# Reading a Galectin Interface Through Nanobody Edits

The target is galectin from Neognathae: MALRFEALYPEGICPGWSIVVKGETSSSSSMFEINLLCDPGDQIALHFNPRFSSSRIICNSFLDSQWGKEEVNTTFPFEAKEPFQVEIYSDQDYFHIFINENKVLQYKHRQKNLSSITKLQILNDIDISSVEITKRGLY

The starting nanobody, numbered sequentially along its chain: QLQLVESGGGLVQAGGSLRLSCTASGSIYDAGWFRQGPGKEREFVAVISRDGSSTYYVDSVKGRFTISRDNAKNTLYLQMNSLKSEDTAVYYCAAGYWRSDKLRYYWGKGTRVTVSS

Folding the sequences together gives this model.
């Protein structure tokens, strides 16, 4: 497990914010994670885990010292060694995930205290070219 | 358009200490240190929040490295103690910078640290 990027937003980054990560992976057996973490205790509100070997995206949460039920998405618009963009936008009800500007999935909030989501973490096989965070507001 | 300039790298004996500095051309939000060792991918080292109240470190440096900042000087520091040969790397700072409603992360060009036995 290799931590590639971590950033801290004490005022919170949910709801009404977009996080845009641009990067690429090096092989068809790659996996990487984008995690949104909660204070305190590094609970995970959103674990976003593309797995290239199975062409599946796994999403989950780690709350109250346990993983929840995995949500599996088989639409997999990534290609190894090709640049990609992942956007994670949060409203009051869902994380909305766009890959290369196309909506791919949504993930209903399991962490209900949205203002406690204050850390971005990116791990494993991803070469990050940019990270941007934008106030979009609620719609 | 944010410029980040690292300094303080050099050659040091194992067990020694170095202090890295990163000076930003403007006010920065959260900031951190990253490193890329020989033949390795770039890895996270440490991050500090804007007001300095929250820090996080990769496990391999906990207890040996201390991140700090001086917001009046737009400067980020990494105090590196008890250095080991595996700490040999190019060290980069990175910082978030607000432009209007967008927080974008910028990286410096790095400073080389070599730990010899």

All structures and binding outcomes here are computed predictions, and none has been tested by experiment.

## 1. Tyr105Leu

Q: What happens when Tyr105Leu replaces an aromatic ring in the binder's CDR3 with a smaller, branched side chain?

A: Predicted binding is greatly reduced. Tyr105 lies against the target's Phe5, Ala7, Tyr9 and Val131, hydrogen-bonds to Tyr9, and pairs its backbone with that of Val131. With leucine, the binder cannot be placed reliably, so there are no new contacts to compare. Leucine probably cannot cover the surface that the ring covers.

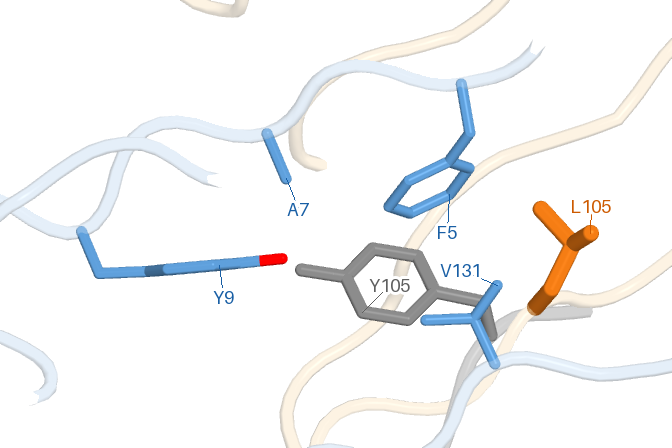
Tyr105Leu, with the old side chain in gray, the new one in orange, and target residues Phe5, Ala7, Tyr9 and Val131 in blue. Throughout, dashed lines are the polar contacts of just the one model drawn; the text goes by what most predictions agree on, which may be fewer bonds.

## 2. Lys102Trp

Q: Lys102Trp exchanges a flexible, positive side chain in the binder's CDR3 for a broad ring system. How does this candidate fare?

A: The edit sharply reduces predicted binding. Lys102 forms a salt bridge with the target's Glu132, which tryptophan cannot do, and the candidate yields no trustworthy model of the complex. Either the added bulk or the lost charge could be responsible.

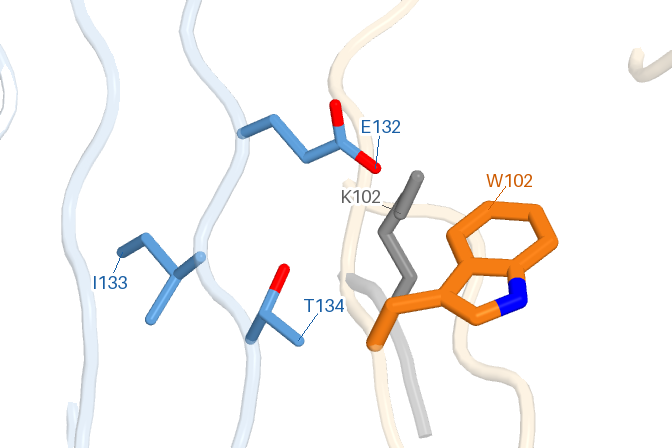
Lys102Trp beside target residues Glu132, Ile133 and Thr134.

## 3. Asp30Glu

Q: In the binder's CDR1, Asp30Glu keeps the charge and adds a methylene group. What follows?

A: A large reduction in predicted binding follows. Asp30 rests against the target's Ala7 and hydrogen-bonds to the backbone of Leu8, whereas the glutamate candidate has no dependable bound arrangement. A bond to backbone depends on precise distance and angle, so the longer side chain may overshoot.

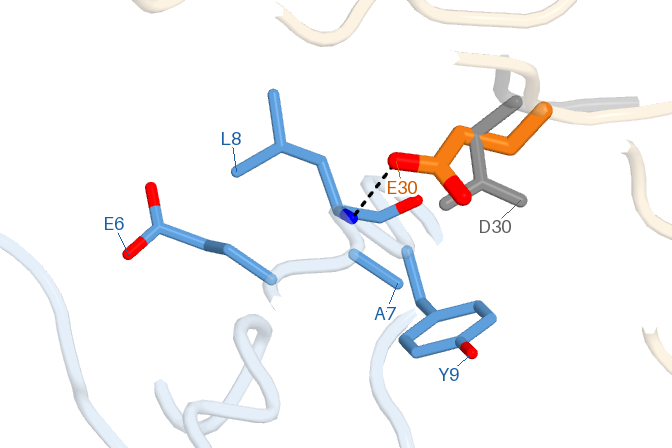
Asp30Glu with the target's Glu6, Ala7, Leu8 and Tyr9.

## 4. Ser54Arg

Q: What does Ser54Arg do by placing a long, positive side chain in the binder's CDR2?

A: It greatly improves predicted binding. Serine only grazes the target's Leu8. Arginine extends along the target's Pro10, forms a salt bridge with Asp39 in a loop, and hydrogen-bonds to Thr118 on a strand. Its length and charged tip appear to engage partners that serine cannot reach. This candidate becomes the best design so far.

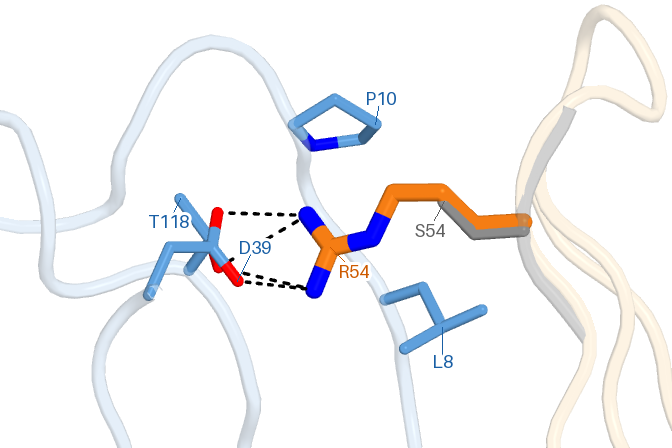
Ser54Arg among target residues Leu8, Pro10, Asp39 and Thr118.

## 5. Arg104Lys

Q: Arg104Lys trades one positive residue for another in the binder's CDR3. What is the effect?

A: Predicted binding is essentially unchanged. In the best design so far, Arg104 leans on the target's Glu132. Lysine keeps that contact and is modelled with a salt bridge to it. Either basic side chain seems to suit this acidic neighbor, and arginine stays.

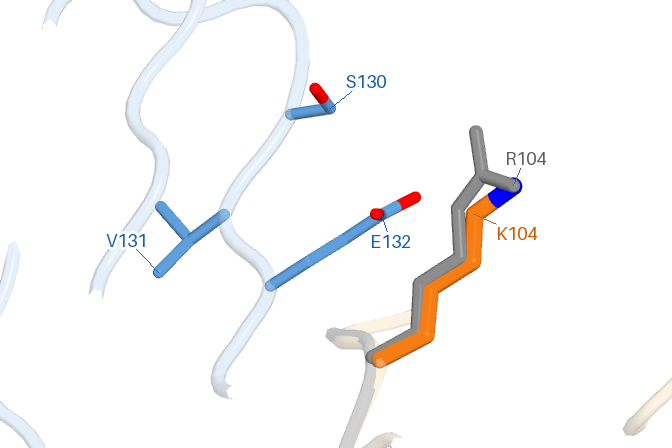
Arg104Lys next to the target's Ser130, Val131 and Glu132.

## 6. Arg54Ala

Q: Suppose Arg54Ala trims the binder's side chain to a methyl group. Where does that leave the design?

A: Its predicted binding is reduced. The contact with the target's Pro10, the salt bridge to Asp39 and the hydrogen bond to Thr118 all disappear, and alanine merely brushes Leu8. This supports the inference that the arginine side chain itself supplies the benefit at this position.

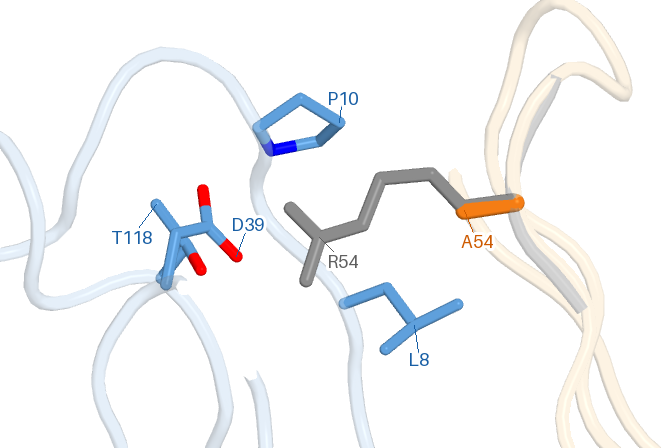
Arg54Ala with target residues Leu8, Pro10, Asp39 and Thr118.

## 7. Tyr29Phe

Q: Tyr29Phe keeps a ring in the binder's CDR1 and removes its hydroxyl. How does it compare?

A: Predicted binding is reduced. Both rings sit against the target's Tyr9, but only tyrosine hydrogen-bonds to Glu11 in the same loop. The binder's Ser49 also loses touch with the target's Leu8. The hydroxyl likely helps by adding a polar anchor to the aromatic contact.

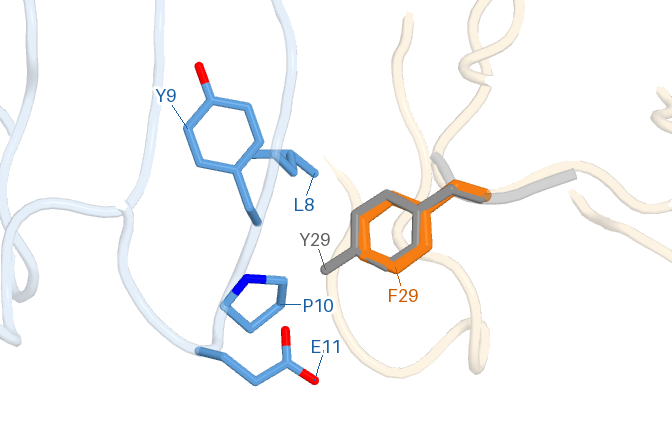
Tyr29Phe alongside the target's Leu8, Tyr9, Pro10 and Glu11.

## 8. Arg104Leu

Q: What if Arg104Leu makes this binder position hydrophobic?

A: Predicted binding is reduced by a wide margin. Leucine still touches the target's Glu132, as arginine does, so the contacts alone do not explain the drop. One possibility is that a nonpolar group shields the carboxylate from water while offering no polar partner in return.

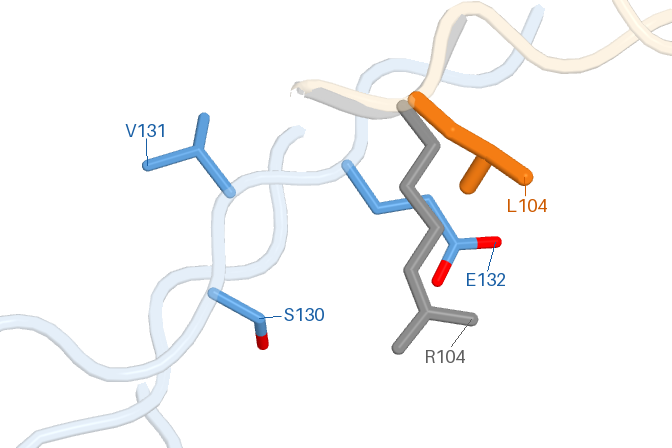
Arg104Leu near target residues Ser130, Val131 and Glu132.

## 9. Arg104Glu

Q: And what comes of reversing the charge there with Arg104Glu?

A: The reversal reduces predicted binding, though less severely than leucine does. Glutamate stays against the target's Glu132, putting negative charges side by side, and the binder's Glu41 now lies near the target's Asp127. Repulsion is a plausible cost. Since neutral leucine fares worse, polarity or shape probably matters here as well as charge.

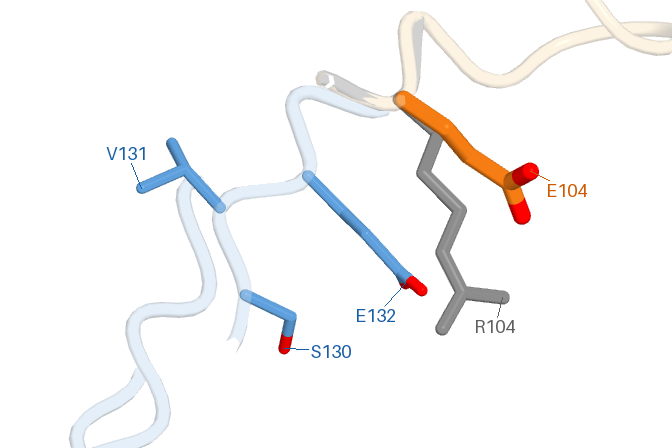
Arg104Glu with the target's Ser130, Val131 and Glu132.

## 10. Arg54Asp

Q: Arg54Asp puts a short acid in the binder's CDR2. Which way does the prediction go?

A: This candidate has reduced predicted binding. Aspartate only skims the target's Leu8 and Pro10, and arginine's links to Asp39 and Thr118 are gone. Like serine and alanine, it appears to lack the reach and positive charge that this site favors, so Arg54 remains.

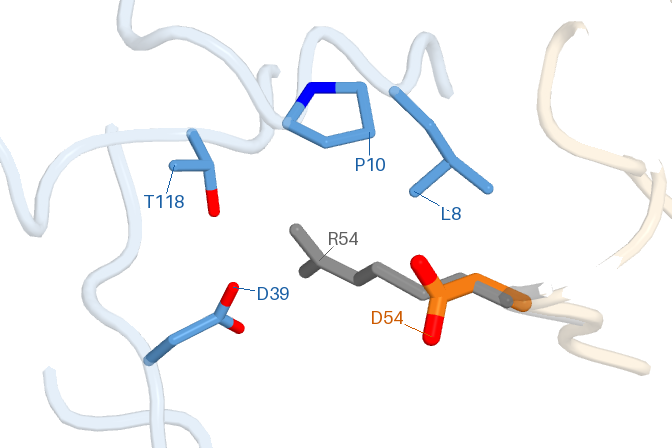
Arg54Asp beside target residues Leu8, Pro10, Asp39 and Thr118.

## 11. Val47Met

Q: Just before the binder's CDR2, Val47Met introduces a longer, more flexible hydrophobic residue. What results?

A: The result is reduced predicted binding. Valine meets the target's Glu6 and Leu8, while methionine meets Ala7 and Leu8. The binder's Ser49 and Tyr56 both lose contact with Leu8, although its Arg54 gains it. Methionine may disturb the way neighboring side chains fit around that target leucine.

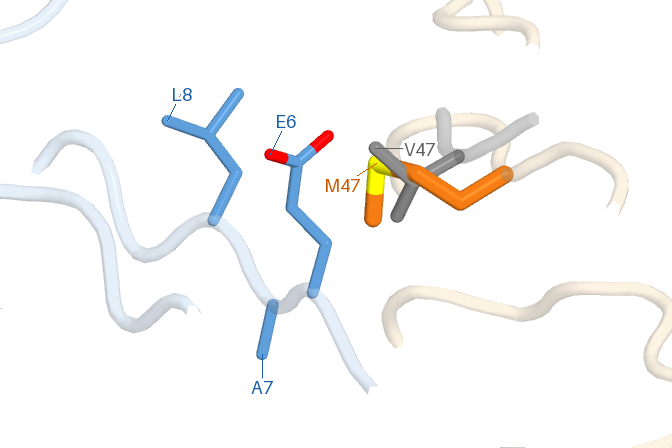
Val47Met with the target's Glu6, Ala7 and Leu8.

## 12. Lys102Thr

Q: How does the binder respond to Lys102Thr, which makes this CDR3 residue short, polar and neutral?

A: Predicted binding is improved. In the best design so far, Lys102 touches the target's Glu132 and Thr134 without the salt bridge seen in the starting design. Threonine keeps the Glu132 contact and hydrogen-bonds to Thr134. A compact polar group seems to suit this strand, which suggests that tryptophan's trouble is bulk more than lost charge. The edit is carried forward with Ser54Arg.

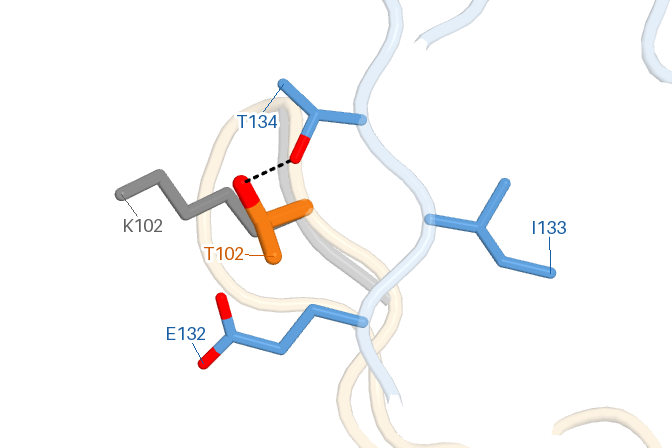
Lys102Thr next to target residues Glu132, Ile133 and Thr134.

## 13. Tyr105Trp

Q: Tyr105Trp keeps this binder position aromatic and enlarges the ring. What does that do?

A: It strongly reduces predicted binding. Tryptophan retains contact with the target's Phe5, Ala7 and Val131, including the backbone bond to Val131, but loses the contact that tyrosine now has with Ile133. The binder's Arg54 also comes away from the target's Pro10. These modest changes only partly explain so large a drop. Together with the leucine result, they suggest a site closely matched to tyrosine's shape.

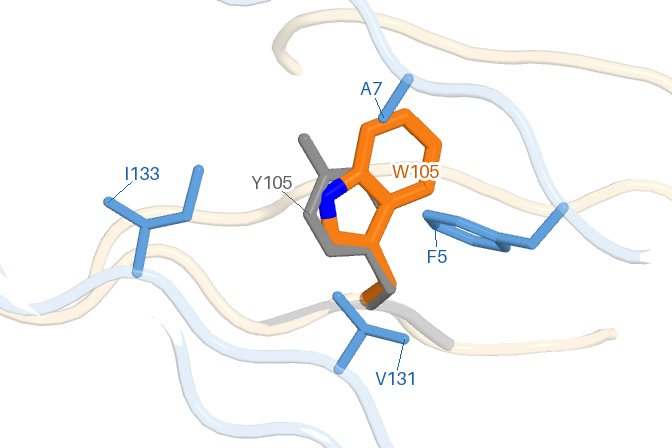
Tyr105Trp among the target's Phe5, Ala7, Val131 and Ile133.

## 14. Asp30Thr

Q: Asp30Thr replaces the acid in the binder's CDR1 with a branched alcohol. How does the candidate do?

A: Its predicted binding is greatly reduced. Both residues touch the target's Leu8 and hydrogen-bond to its backbone, so the local contacts do not account for the result. Elsewhere, the binder's Tyr105 loses contact with the target's Ile133. Given that glutamate also fares poorly, the position may need both aspartate's short length and its carboxylate.

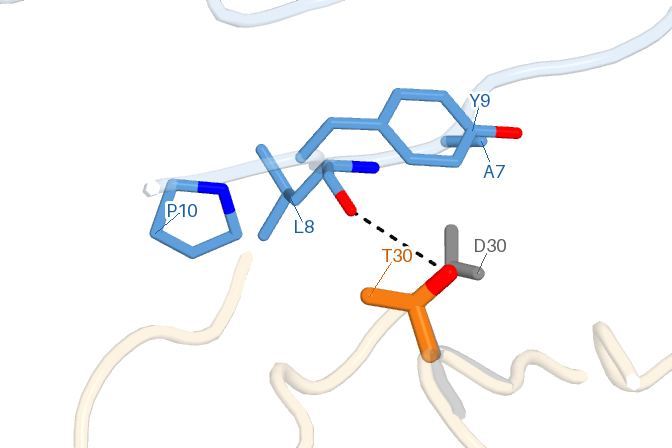
Asp30Thr alongside target residues Ala7, Leu8, Tyr9 and Pro10.

## 15. Tyr56Asp

Q: At the end of the binder's CDR2 hairpin, Tyr56Asp swaps a ring for a small acid. What is the outcome?

A: The swap improves predicted binding. Tyrosine rests on the target's Leu8 and Lys119, whereas aspartate touches Glu6 and forms a salt bridge with Lys119. The binder's Arg54 also regains its hydrogen bond to the target's Thr118, which is missing just before this edit.

There are possible costs: Asp56 sits near the target's acidic Glu6 and Asp42, and Arg54 near the target's basic Lys119. The new polar bonds apparently outweigh them, and this candidate becomes the best design so far.

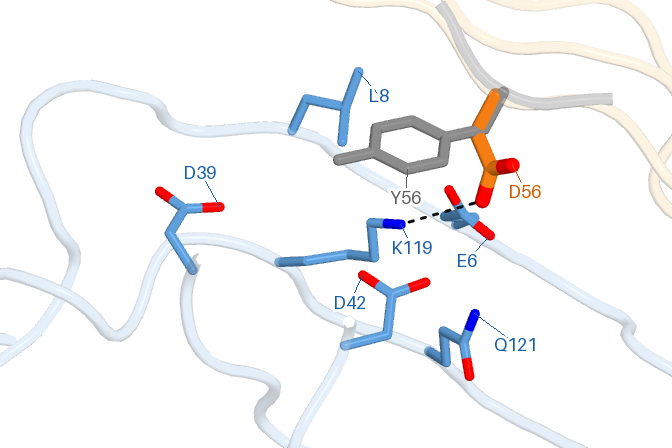
Tyr56Asp with the target's Glu6, Leu8, Asp39, Asp42, Lys119 and Gln121.

## 16. Asp101Leu

Q: What happens when Asp101Leu turns an acidic residue in the binder's CDR3 hydrophobic?

A: Predicted binding stays about the same. Either residue makes a backbone-to-backbone hydrogen bond with the target's Lys135. That bond does not involve the side chain, which probably explains the tolerance. Asp101 is kept.

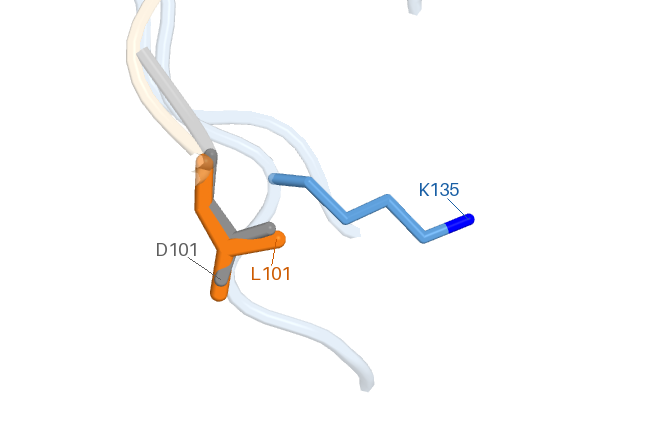
Asp101Leu beside the target's Lys135.

## The best design overall

The best design carries Ser54Arg+Tyr56Asp+Lys102Thr. Its predicted binding is greatly improved over the start, and its interface is modelled with confidence.

Its sequence is: QLQLVESGGGLVQAGGSLRLSCTASGSIYDAGWFRQGPGKEREFVAVISRDGSRTDYVDSVKGRFTISRDNAKNTLYLQMNSLKSEDTAVYYCAAGYWRSDTLRYYWGKGTRVTVSS

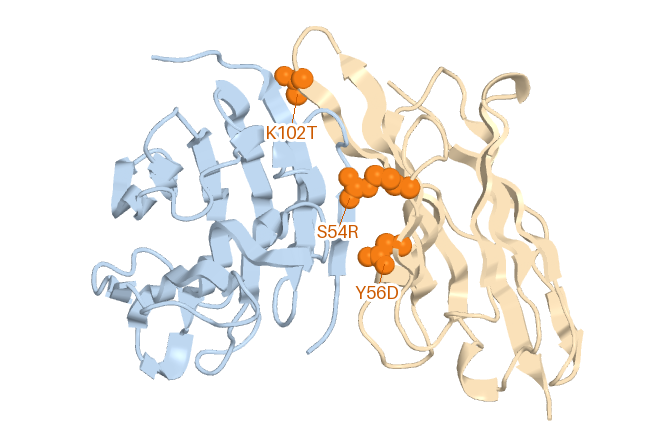
The whole final complex, with the target in pale blue, the binder in pale orange, and the side chains that differ from the start as orange spheres.

## What this galectin wants from a binder

The predictions favor a CDR3 that runs along the target strand from Val131 to Lys135, held by backbone hydrogen bonds from binder positions 101, 103 and 105. Tyrosine is preferred at 105, against the target's Phe5, Ala7 and Val131. Binder position 104 favors arginine or lysine beside the target's Glu132, and 102 favors a small polar threonine that bonds to the target's Thr134. Position 101 accepts aspartate or leucine.

Along the target's N-terminal stretch, the predictions favor the binder's Tyr29 with its hydroxyl, a short acidic Asp30 and a compact Val47. The binder's Phe34, Phe44 and Trp107 also contact this stretch, though no candidate tests them. In CDR2, complementary charges are favored: arginine at 54 for the target's Asp39, and aspartate at 56 for the target's Lys119.

The binder edits most strongly disfavored are leucine or tryptophan at 105, glutamate or threonine at 30, tryptophan at 102 and leucine at 104. The predictions also argue against short side chains at 54, glutamate at 104, methionine at 47 and phenylalanine at 29.